A helical arginine, with a glutamate one turn away, stood at the center of the charged face of this site. The target was a bacterial VapC family toxin from a type II toxin-antitoxin system, and the binder was an antibody Fv. All structures and binding effects described here were computed, and none was measured.

Target sequence: MLDIDDEARTLAEKIISNKGMPEEFPEDALHIAVAAVNGIEVIITWNIGHLNNPFTRKKIRQIVENQGYACPEICSPDELLEVKK

Starting design: VH: EVQLQESGPSLVKPSQTLSLTCSVTGDSVSSDAWSWIRKFPGNKLEYMGYINPFGRTHYHPSLKSRISITRDTSKNQYYLQLNSVTTEDTATYYCASLGLEVWGAGTTVTVSS VL: DIVLTQSPATLSVTPGDSVSLSCRASQSVDDRLHWYQQKSHESPRLLIKYTDTLESGIPSRFSGSGSGTDFTLSINSVETEDFGMYFCQQTVGRIRTFGGGTKLEIK

Predicted structure:
Amino acid sequence: MLDIDDEARTLAEKIISNKGMPEEFPEDALHIAVAAVNGIEVIITWNIGHLNNPFTRKKIRQIVENQGYACPEICSPDELLEVKK
Amino acid sequence: EVQLQESGPSLVKPSQTLSLTCSVTGDSVSSDAWSWIRKFPGNKLEYMGYINPFGRTHYHPSLKSRISITRDTSKNQYYLQLNSVTTEDTATYYCASLGLEVWGAGTTVTVSS
Amino acid sequence: DIVLTQSPATLSVTPGDSVSLSCRASQSVDDRLHWYQQKSHESPRLLIKYTDTLESGIPSRFSGSGSGTDFTLSINSVETEDFGMYFCQQTVGRIRTFGGGTKLEIK
Repeated sequence: MLDIDDEARTLAEKIISNKGMPEEFPEDALHIAVAAVNGIEVIITWNIGHLNNPFTRKKIRQIVENQGYACPEICSPDELLEVKK
Repeated sequence: EVQLQESGPSLVKPSQTLSLTCSVTGDSVSSDAWSWIRKFPGNKLEYMGYINPFGRTHYHPSLKSRISITRDTSKNQYYLQLNSVTTEDTATYYCASLGLEVWGAGTTVTVSS
Repeated sequence: DIVLTQSPATLSVTPGDSVSLSCRASQSVDDRLHWYQQKSHESPRLLIKYTDTLESGIPSRFSGSGSGTDFTLSINSVETEDFGMYFCQQTVGRIRTFGGGTKLEIK
């Protein structure tokens, strides 16, 4: 049986160790990793400061994709509401 | 410095299984994702598949019924098996990191009677 | 499946010329388009990842541009060491696909 929690933790550690995310936000790295492992296409977050920076998101995407996963798109709730109009 | 080296037979008969080994140095085979690529005569490249750090594999759909990528962490190696080969599988085979930043030297495999 | 069409198939130039190589995708690949060089008797080498990010150790005369379906690799002032094959690759679709290549050769 595949252990999704262990797989996600491994990916989250790669995000942190490759400097895709500040070390003080390990829960955010895990959130991205869980979404990627489960094939989730979009993450919605109010925490735009360090996750919704274009350069940070590009580096995270690179790390996640280099581990063989599709990286979820990171959006604020406001961005998602505008798209649905 | 990460280095990759392919090894295996240079000649395989049709209907047999092609088995190749990639030896990894400078990194643990279980800490990154690793791929197999082949280049056909005529310079056409095909991304065959990869194995991720957790051991999950993804394969080119046209190969999915015949391909297997595995690894052995104790030997720091990963492997390609391609079953039921035909002359159309004649190519130069490369191991590489998943993002293709690091490549092996390549090994030419001919499928012929 | 996403098809990548590279043009021209062959480009003959004199060292010192500046050139552009085209890669067109059958559907949008966003920015997930990468460029590789392969010289005779060598393995491919990654030049540019994600459209325009130059790989470490690659000379700055190489640059990439484009988005969506239309991508360009540019070489400013071609050097003799640059002759060889150039391939684009997309990593959006279910299949990681290469283009057919452009041969850069001396005129």

Binder residues carry H: (heavy chain) or L: (light chain), and target residues have no prefix. Numbering runs sequentially along each chain and follows no antibody scheme. At the start, the light chain faced the helix bearing Lys58, Arg61, Gln62 and Glu65. The heavy chain covered the end of that helix, the loop at Gly68, and Glu7 and Lys14 near the N-terminus. Each round was built on the working design, the best up to that point, and compared with it.

## Round 1

L:Tyr50Phe was predicted to impair binding. This CDR-L2 tyrosine had rested against Arg61, Gln62 and Glu65 and hydrogen-bonded to Glu65. The variant could not be placed reliably on the target. Phenylalanine keeps the ring and lacks only the hydroxyl, which suggests that the hydroxyl mattered on this polar surface. The tyrosine stayed.

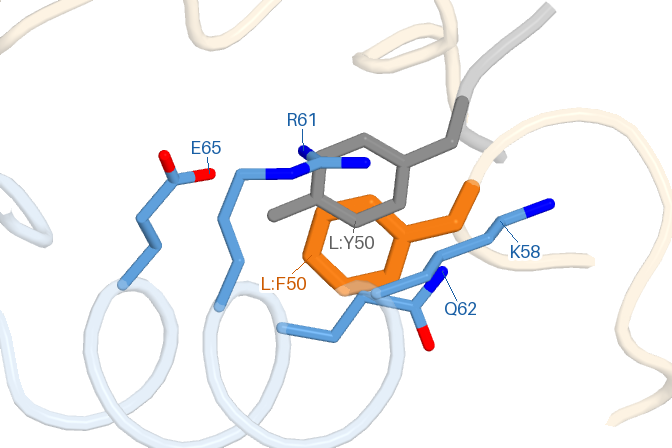
L:Tyr50Phe beside Arg61, Gln62 and Glu65, with the old side chain gray, the new one orange and target residues blue. In every panel, a dashed line is a polar contact in that particular model; the description keeps to bonds found in a majority of the models.

## Round 2

H:Pro53Asn + H:Phe54Gln ranked worse and was dropped. In CDR-H2, the proline had grazed Gln67, while the phenylalanine lay against Leu2, Asp6 and Glu7. No dependable binding arrangement emerged. Lost ring packing or a more flexible loop could have been responsible.

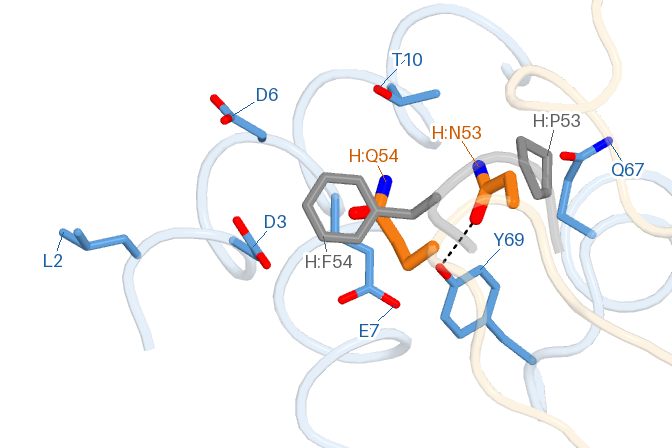
H:Pro53Asn + H:Phe54Gln near Leu2, Asp6, Glu7 and Gln67.

## Round 3

H:Phe54Leu + H:Gly99Ala + L:Tyr50Phe was expected to hurt badly and was discarded. It removed the ring beside Leu2, added a methyl group where CDR-H3 brushed Asn66, and again deleted the hydroxyl that bonded to Glu65. The variant's placement was uncertain. Since the drop exceeded that of round 1, the heavy-chain swaps probably added to the cost.

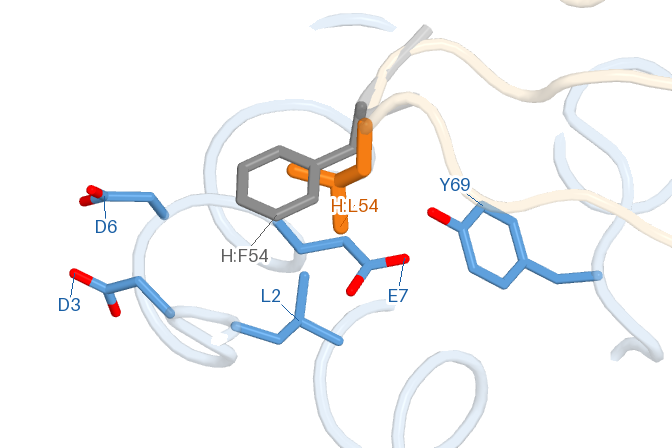
H:Phe54Leu near Leu2, Asp6 and Glu7, with the variant overlaid on the earlier design's pose.

## Round 4

L:Arg32Tyr + L:Lys49Tyr + L:Asp52Trp ranked about level with the working design, which was retained. L:Arg32 in CDR-L1 had paired with Glu65 while sitting close to the like-charged Arg61; the tyrosine simply packed against Arg61. In the framework, L:Tyr49 turned a glancing contact with Gln62 into packing. L:Trp52 hardly reached Lys58, which the CDR-L2 aspartate had held in a salt bridge.

The salt bridges from H:Asp32 to Lys14 and from L:Asp31 to Arg61 also vanished, as did the hydrogen bond from L:Thr53 to Lys58. New packing and reduced repulsion may have offset these losses.

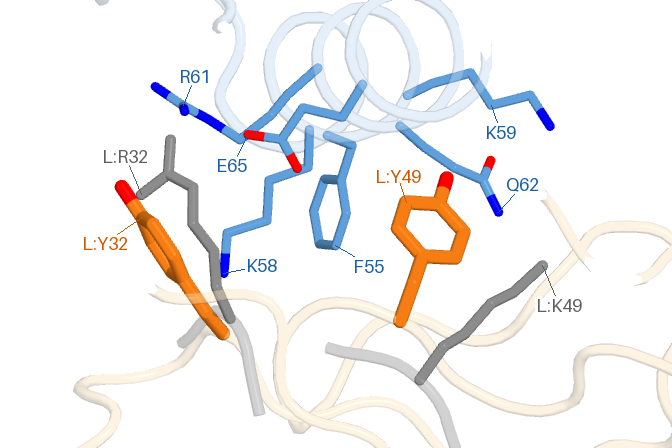
L:Arg32Tyr + L:Lys49Tyr beside Lys58, Arg61, Gln62 and Glu65.

## Round 5

A large impairment of binding was predicted for H:Phe54Met + L:Asp31Asn + L:Tyr50Asp, and it was rejected. The swaps replaced the ring near Leu2, neutralized a CDR-L1 partner of Arg61, and put an acid where tyrosine had bonded to Glu65. With no trustworthy model of the complex, repulsion from Glu65 remained only one plausible cause.

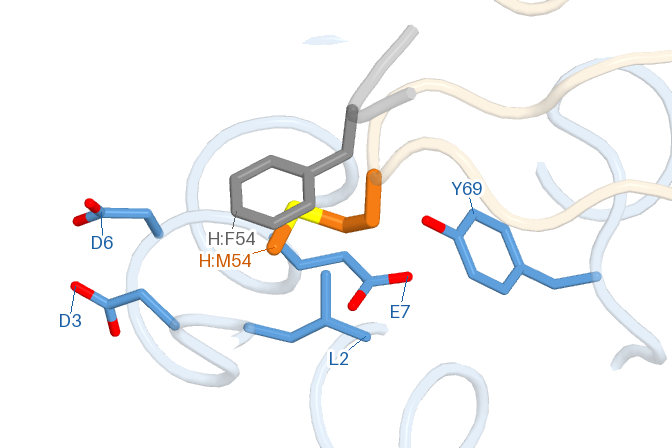
H:Phe54Met near Leu2, Asp6 and Glu7.

## Round 6

H:Asn52Leu left predicted binding essentially unchanged and was not adopted. The CDR-H2 asparagine had only skimmed Glu7, Gln67 and Tyr69, whereas leucine settled against Gly68 and Tyr69, a reasonable home for a nonpolar group. L:Asp31 gained a salt bridge to Lys58, and L:Tyr50 a hydrogen bond to Asn66. However, H:Ser31 lost its backbone bond to Lys14, and packing on Asn66 and Gln67 was reduced, so the changes apparently cancelled.

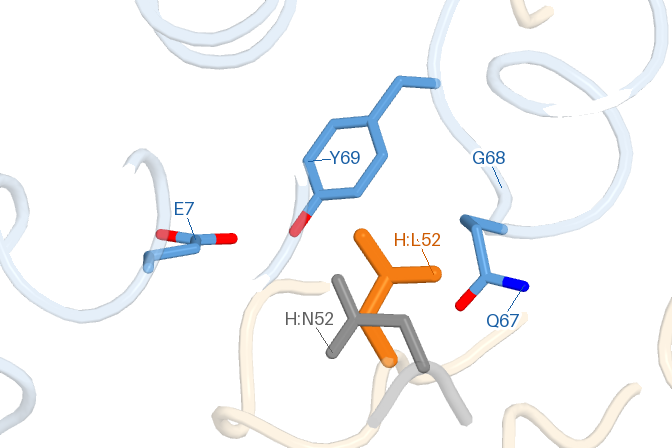
H:Asn52Leu beside Glu7, Gln67, Gly68 and Tyr69.

## Round 7

H:Ser31His + H:Tyr50Leu + L:Asp31Met ranked far worse and went no further. H:Ser31 in CDR-H1 had bound Lys14 through its backbone, H:Tyr50 in CDR-H2 had packed on Gly68 and bonded to its backbone, and L:Asp31 had paired with Arg61. The variant found no convincing position. Leucine and methionine cannot supply those polar side-chain interactions, a likely cost that could not be divided among the swaps.

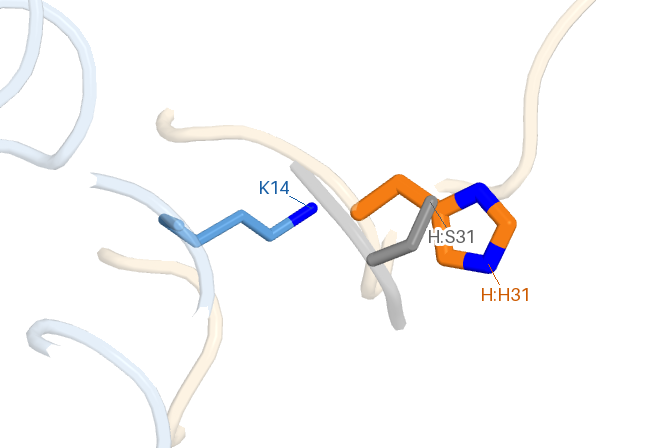
H:Ser31His next to Lys14.

## Round 8

H:Leu98Val was predicted to improve binding and entered the working design. The CDR-H3 leucine had packed against Asn66 and Gly68, and the shorter valine kept only Asn66. Elsewhere, the H:Ala33 backbone bonded to Gln67, H:Asn52 bonded to Glu7, and H:Arg56 packed against Glu7. Less bulk may have let the heavy chain seat more closely. The gain came even though L:Asp52 and L:Thr53 released Lys58.

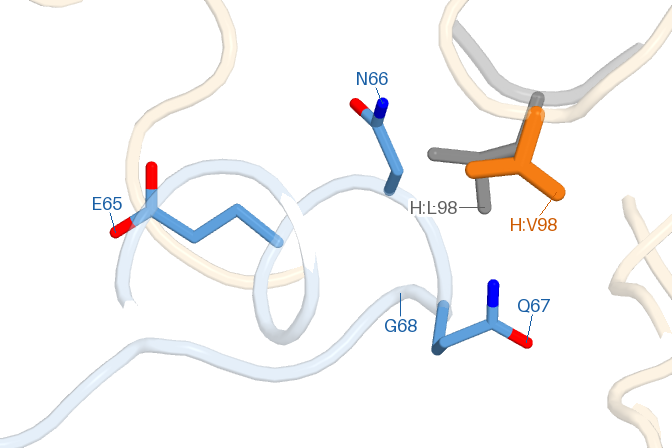
H:Leu98Val beside Asn66, Gln67 and Gly68.

## Round 9

H:Pro53Ala + H:Phe54Gly was expected to help, and both swaps were carried forward. In the working design, the proline had packed on Gln67 and the phenylalanine on Asp3, Asp6, Glu7 and Thr10. Alanine made only light contacts, but glycine formed a backbone-to-backbone hydrogen bond with Leu2. H:Arg56 shifted its packing from Glu7 to Met1, H:Glu101 bonded to Gln62, and the H:Ala33 bond to Gln67 disappeared. Removing the ring plausibly let the loop backbone approach the target, though neither swap was tested alone.

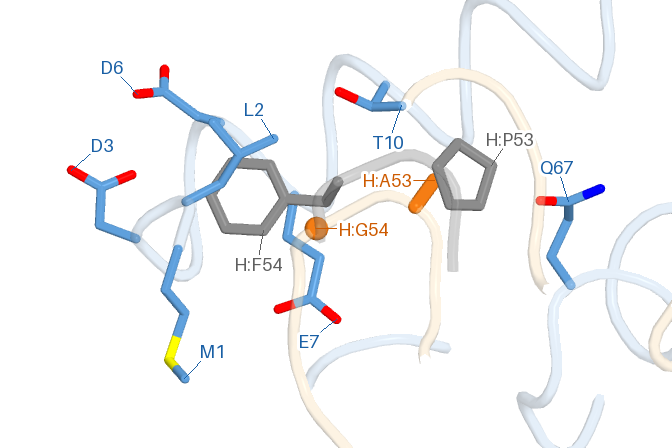
H:Pro53Ala + H:Phe54Gly near Met1, Leu2, Glu7 and Gln67.

## Round 10

H:Gly54Leu + L:Tyr50Gln ranked worse, so the working design stood. Leucine restored packing on Leu2, Asp6 and Glu7 but gave up the backbone bond to Leu2. Glutamine turned toward Lys58, packing and hydrogen-bonding there, and abandoned the tyrosine's contacts with Arg61, Gln62 and Glu65. L:Asp30 also came close to the like-charged Glu73. Either swap could have caused the decline.

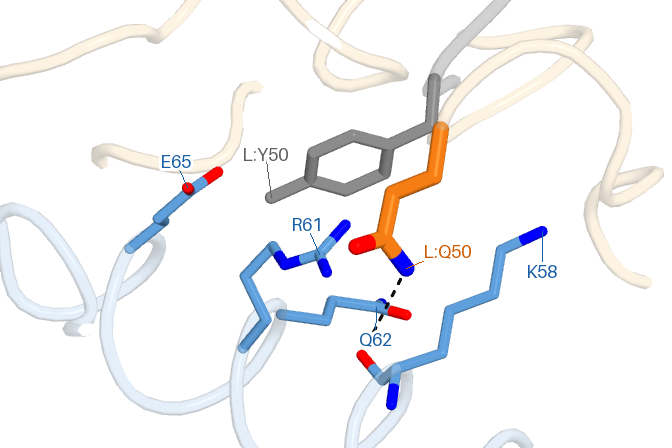
L:Tyr50Gln beside Lys58, Arg61, Gln62 and Glu65.

## Round 11

H:Tyr50Arg + H:Arg56Leu + H:Gly99Lys was predicted to impair binding severely and was set aside. It removed the tyrosine on Gly68 and the CDR-H2 arginine that paired with Glu7 and bonded to the Leu2 backbone. It also put a long, charged side chain where glycine had just reached Asn66. No reliable complex was obtained, leaving lost bonds and crowding as possible explanations.

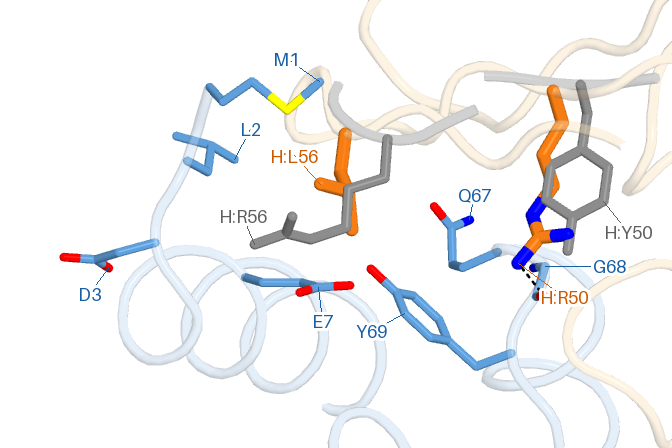
H:Tyr50Arg + H:Arg56Leu near Leu2, Glu7, Gly68 and Tyr69.

## Round 12

H:Asn52Leu + H:Ala53Pro + L:Arg94Tyr ranked better and became the working design. Leucine exchanged the asparagine's hydrogen bonds to Glu7 and Tyr69 for packing on Gly68 and Tyr69. The restored proline, like the alanine, touched the target only lightly. In CDR-L3, tyrosine packed against Ala70, where arginine had made no lasting contact.

The binder also shifted. The H:Gly54 backbone switched from Leu2 to Glu7, H:Val98 packed on Gln67 as H:Asp32 and H:Ala33 let go of it, and L:Asp31 bonded to Gln62. Broader nonpolar cover of the Gly68 to Ala70 loop may explain the gain. Because leucine alone had been neutral in round 6, any benefit from it probably depended on the other changes.

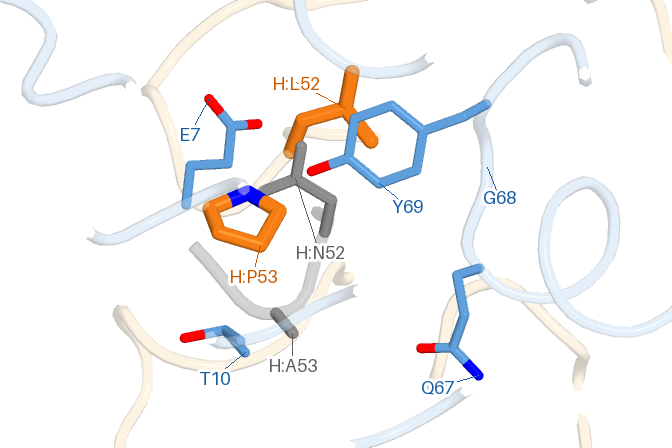
H:Asn52Leu + H:Ala53Pro beside Glu7, Gly68 and Tyr69.

## Round 13

L:Arg32Tyr + L:Tyr50Thr was expected to hurt and was not kept. L:Tyr32 bonded to Arg61 and packed on Arg61 and Glu65, but could not reproduce the Glu65 salt bridge. Threonine still packed on Gln62 and hydrogen-bonded to it, though no longer to its backbone. L:Asp31 lost Gln62, while L:Arg96 gained a bond to the Glu65 backbone. As L:Arg32Tyr had been tolerated within round 4, suspicion fell more on the loss of the L:Tyr50 ring.

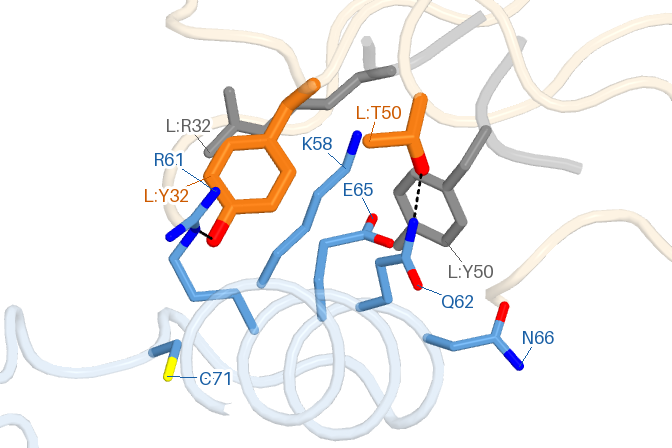
L:Arg32Tyr + L:Tyr50Thr beside Arg61, Gln62 and Glu65.

## Round 14

H:Gly54Asp made little difference to predicted binding, and glycine stayed. Aspartate replaced the backbone bond to Glu7 with packing against it, bringing like charges together, and H:Ser31 lost its bond to Lys14. These contacts did not explain why the swap was tolerated.

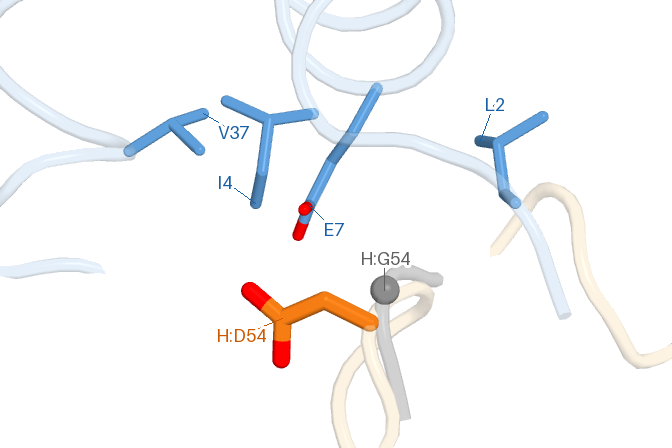
H:Gly54Asp near Leu2, Ile4, Glu7 and Val37.

## Round 15

H:Leu52Phe + L:Arg32Gln ranked much worse and was rejected. Phenylalanine packed on Gly68 and Tyr69 as leucine had. Glutamine reduced the Glu65 salt bridge to a hydrogen bond and no longer lay against Arg61. The binder moved, and several changes from round 12 reversed: H:Gly54 returned to Leu2, H:Val98 left Gln67, and L:Asp31 left Gln62. The larger ring, the weaker hold on the helix, or both may have driven this.

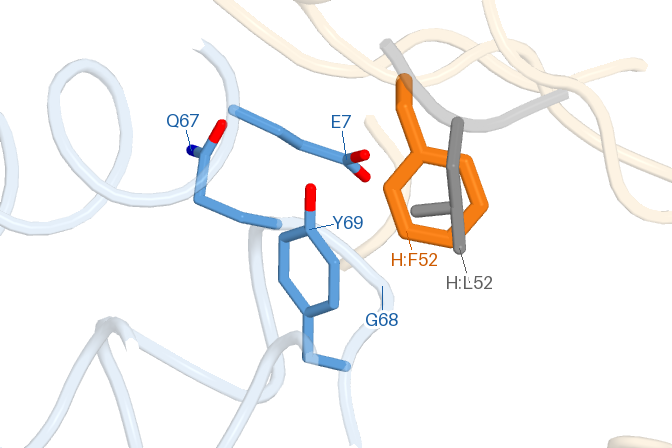
H:Leu52Phe beside Glu7, Gly68 and Tyr69.

## The final design

The best design was that of round 12, which differed from the start by H:Asn52Leu + H:Phe54Gly + H:Leu98Val + L:Arg94Tyr. It ranked far better than the start, and its predicted interface was moderately confident.

Final sequence: VH: EVQLQESGPSLVKPSQTLSLTCSVTGDSVSSDAWSWIRKFPGNKLEYMGYILPGGRTHYHPSLKSRISITRDTSKNQYYLQLNSVTTEDTATYYCASVGLEVWGAGTTVTVSS VL: DIVLTQSPATLSVTPGDSVSLSCRASQSVDDRLHWYQQKSHESPRLLIKYTDTLESGIPSRFSGSGSGTDFTLSINSVETEDFGMYFCQQTVGYIRTFGGGTKLEIK

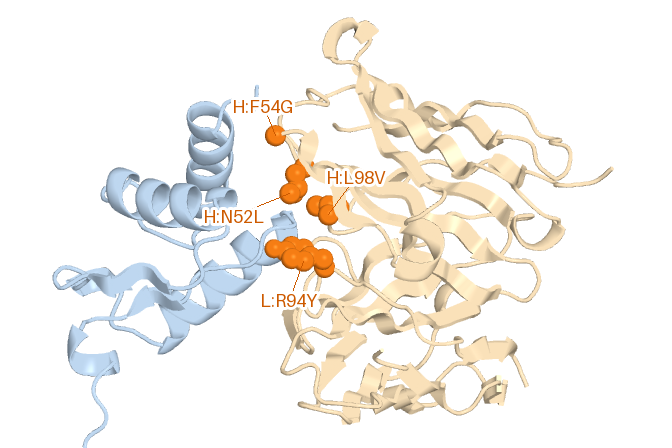
The whole final complex, with the target pale blue, the binder pale orange and side chains that differ from the start as orange spheres.

## What the predictions favored

Along the helix, the predictions favored charged and polar partners: L:Asp31 for Arg61, L:Arg32 for Glu65, L:Tyr50 for Gln62, and H:Glu101 and L:Lys49 for Asn66. H:Ser31 and H:Asp32 held Lys14, whereas contact with Lys58 appeared dispensable.

Across Gln67 to Ala70, they favored mainly nonpolar packing, from a compact H:Val98, a medium-sized H:Leu52 and the aromatic L:Tyr94, with H:Tyr50 also bonding to the Gly68 backbone. Near Glu7, a small residue at H:54 sufficed, whether glycine or aspartate.

The clearest thing to avoid was replacing L:Tyr50, since every variant that did so ranked worse. Replacing H:Tyr50, neutralizing L:Asp31, enlarging H:Gly99, and putting phenylalanine at H:52 or glutamine at L:32 all accompanied large predicted losses, but only in combined swaps, so those cautions were less certain.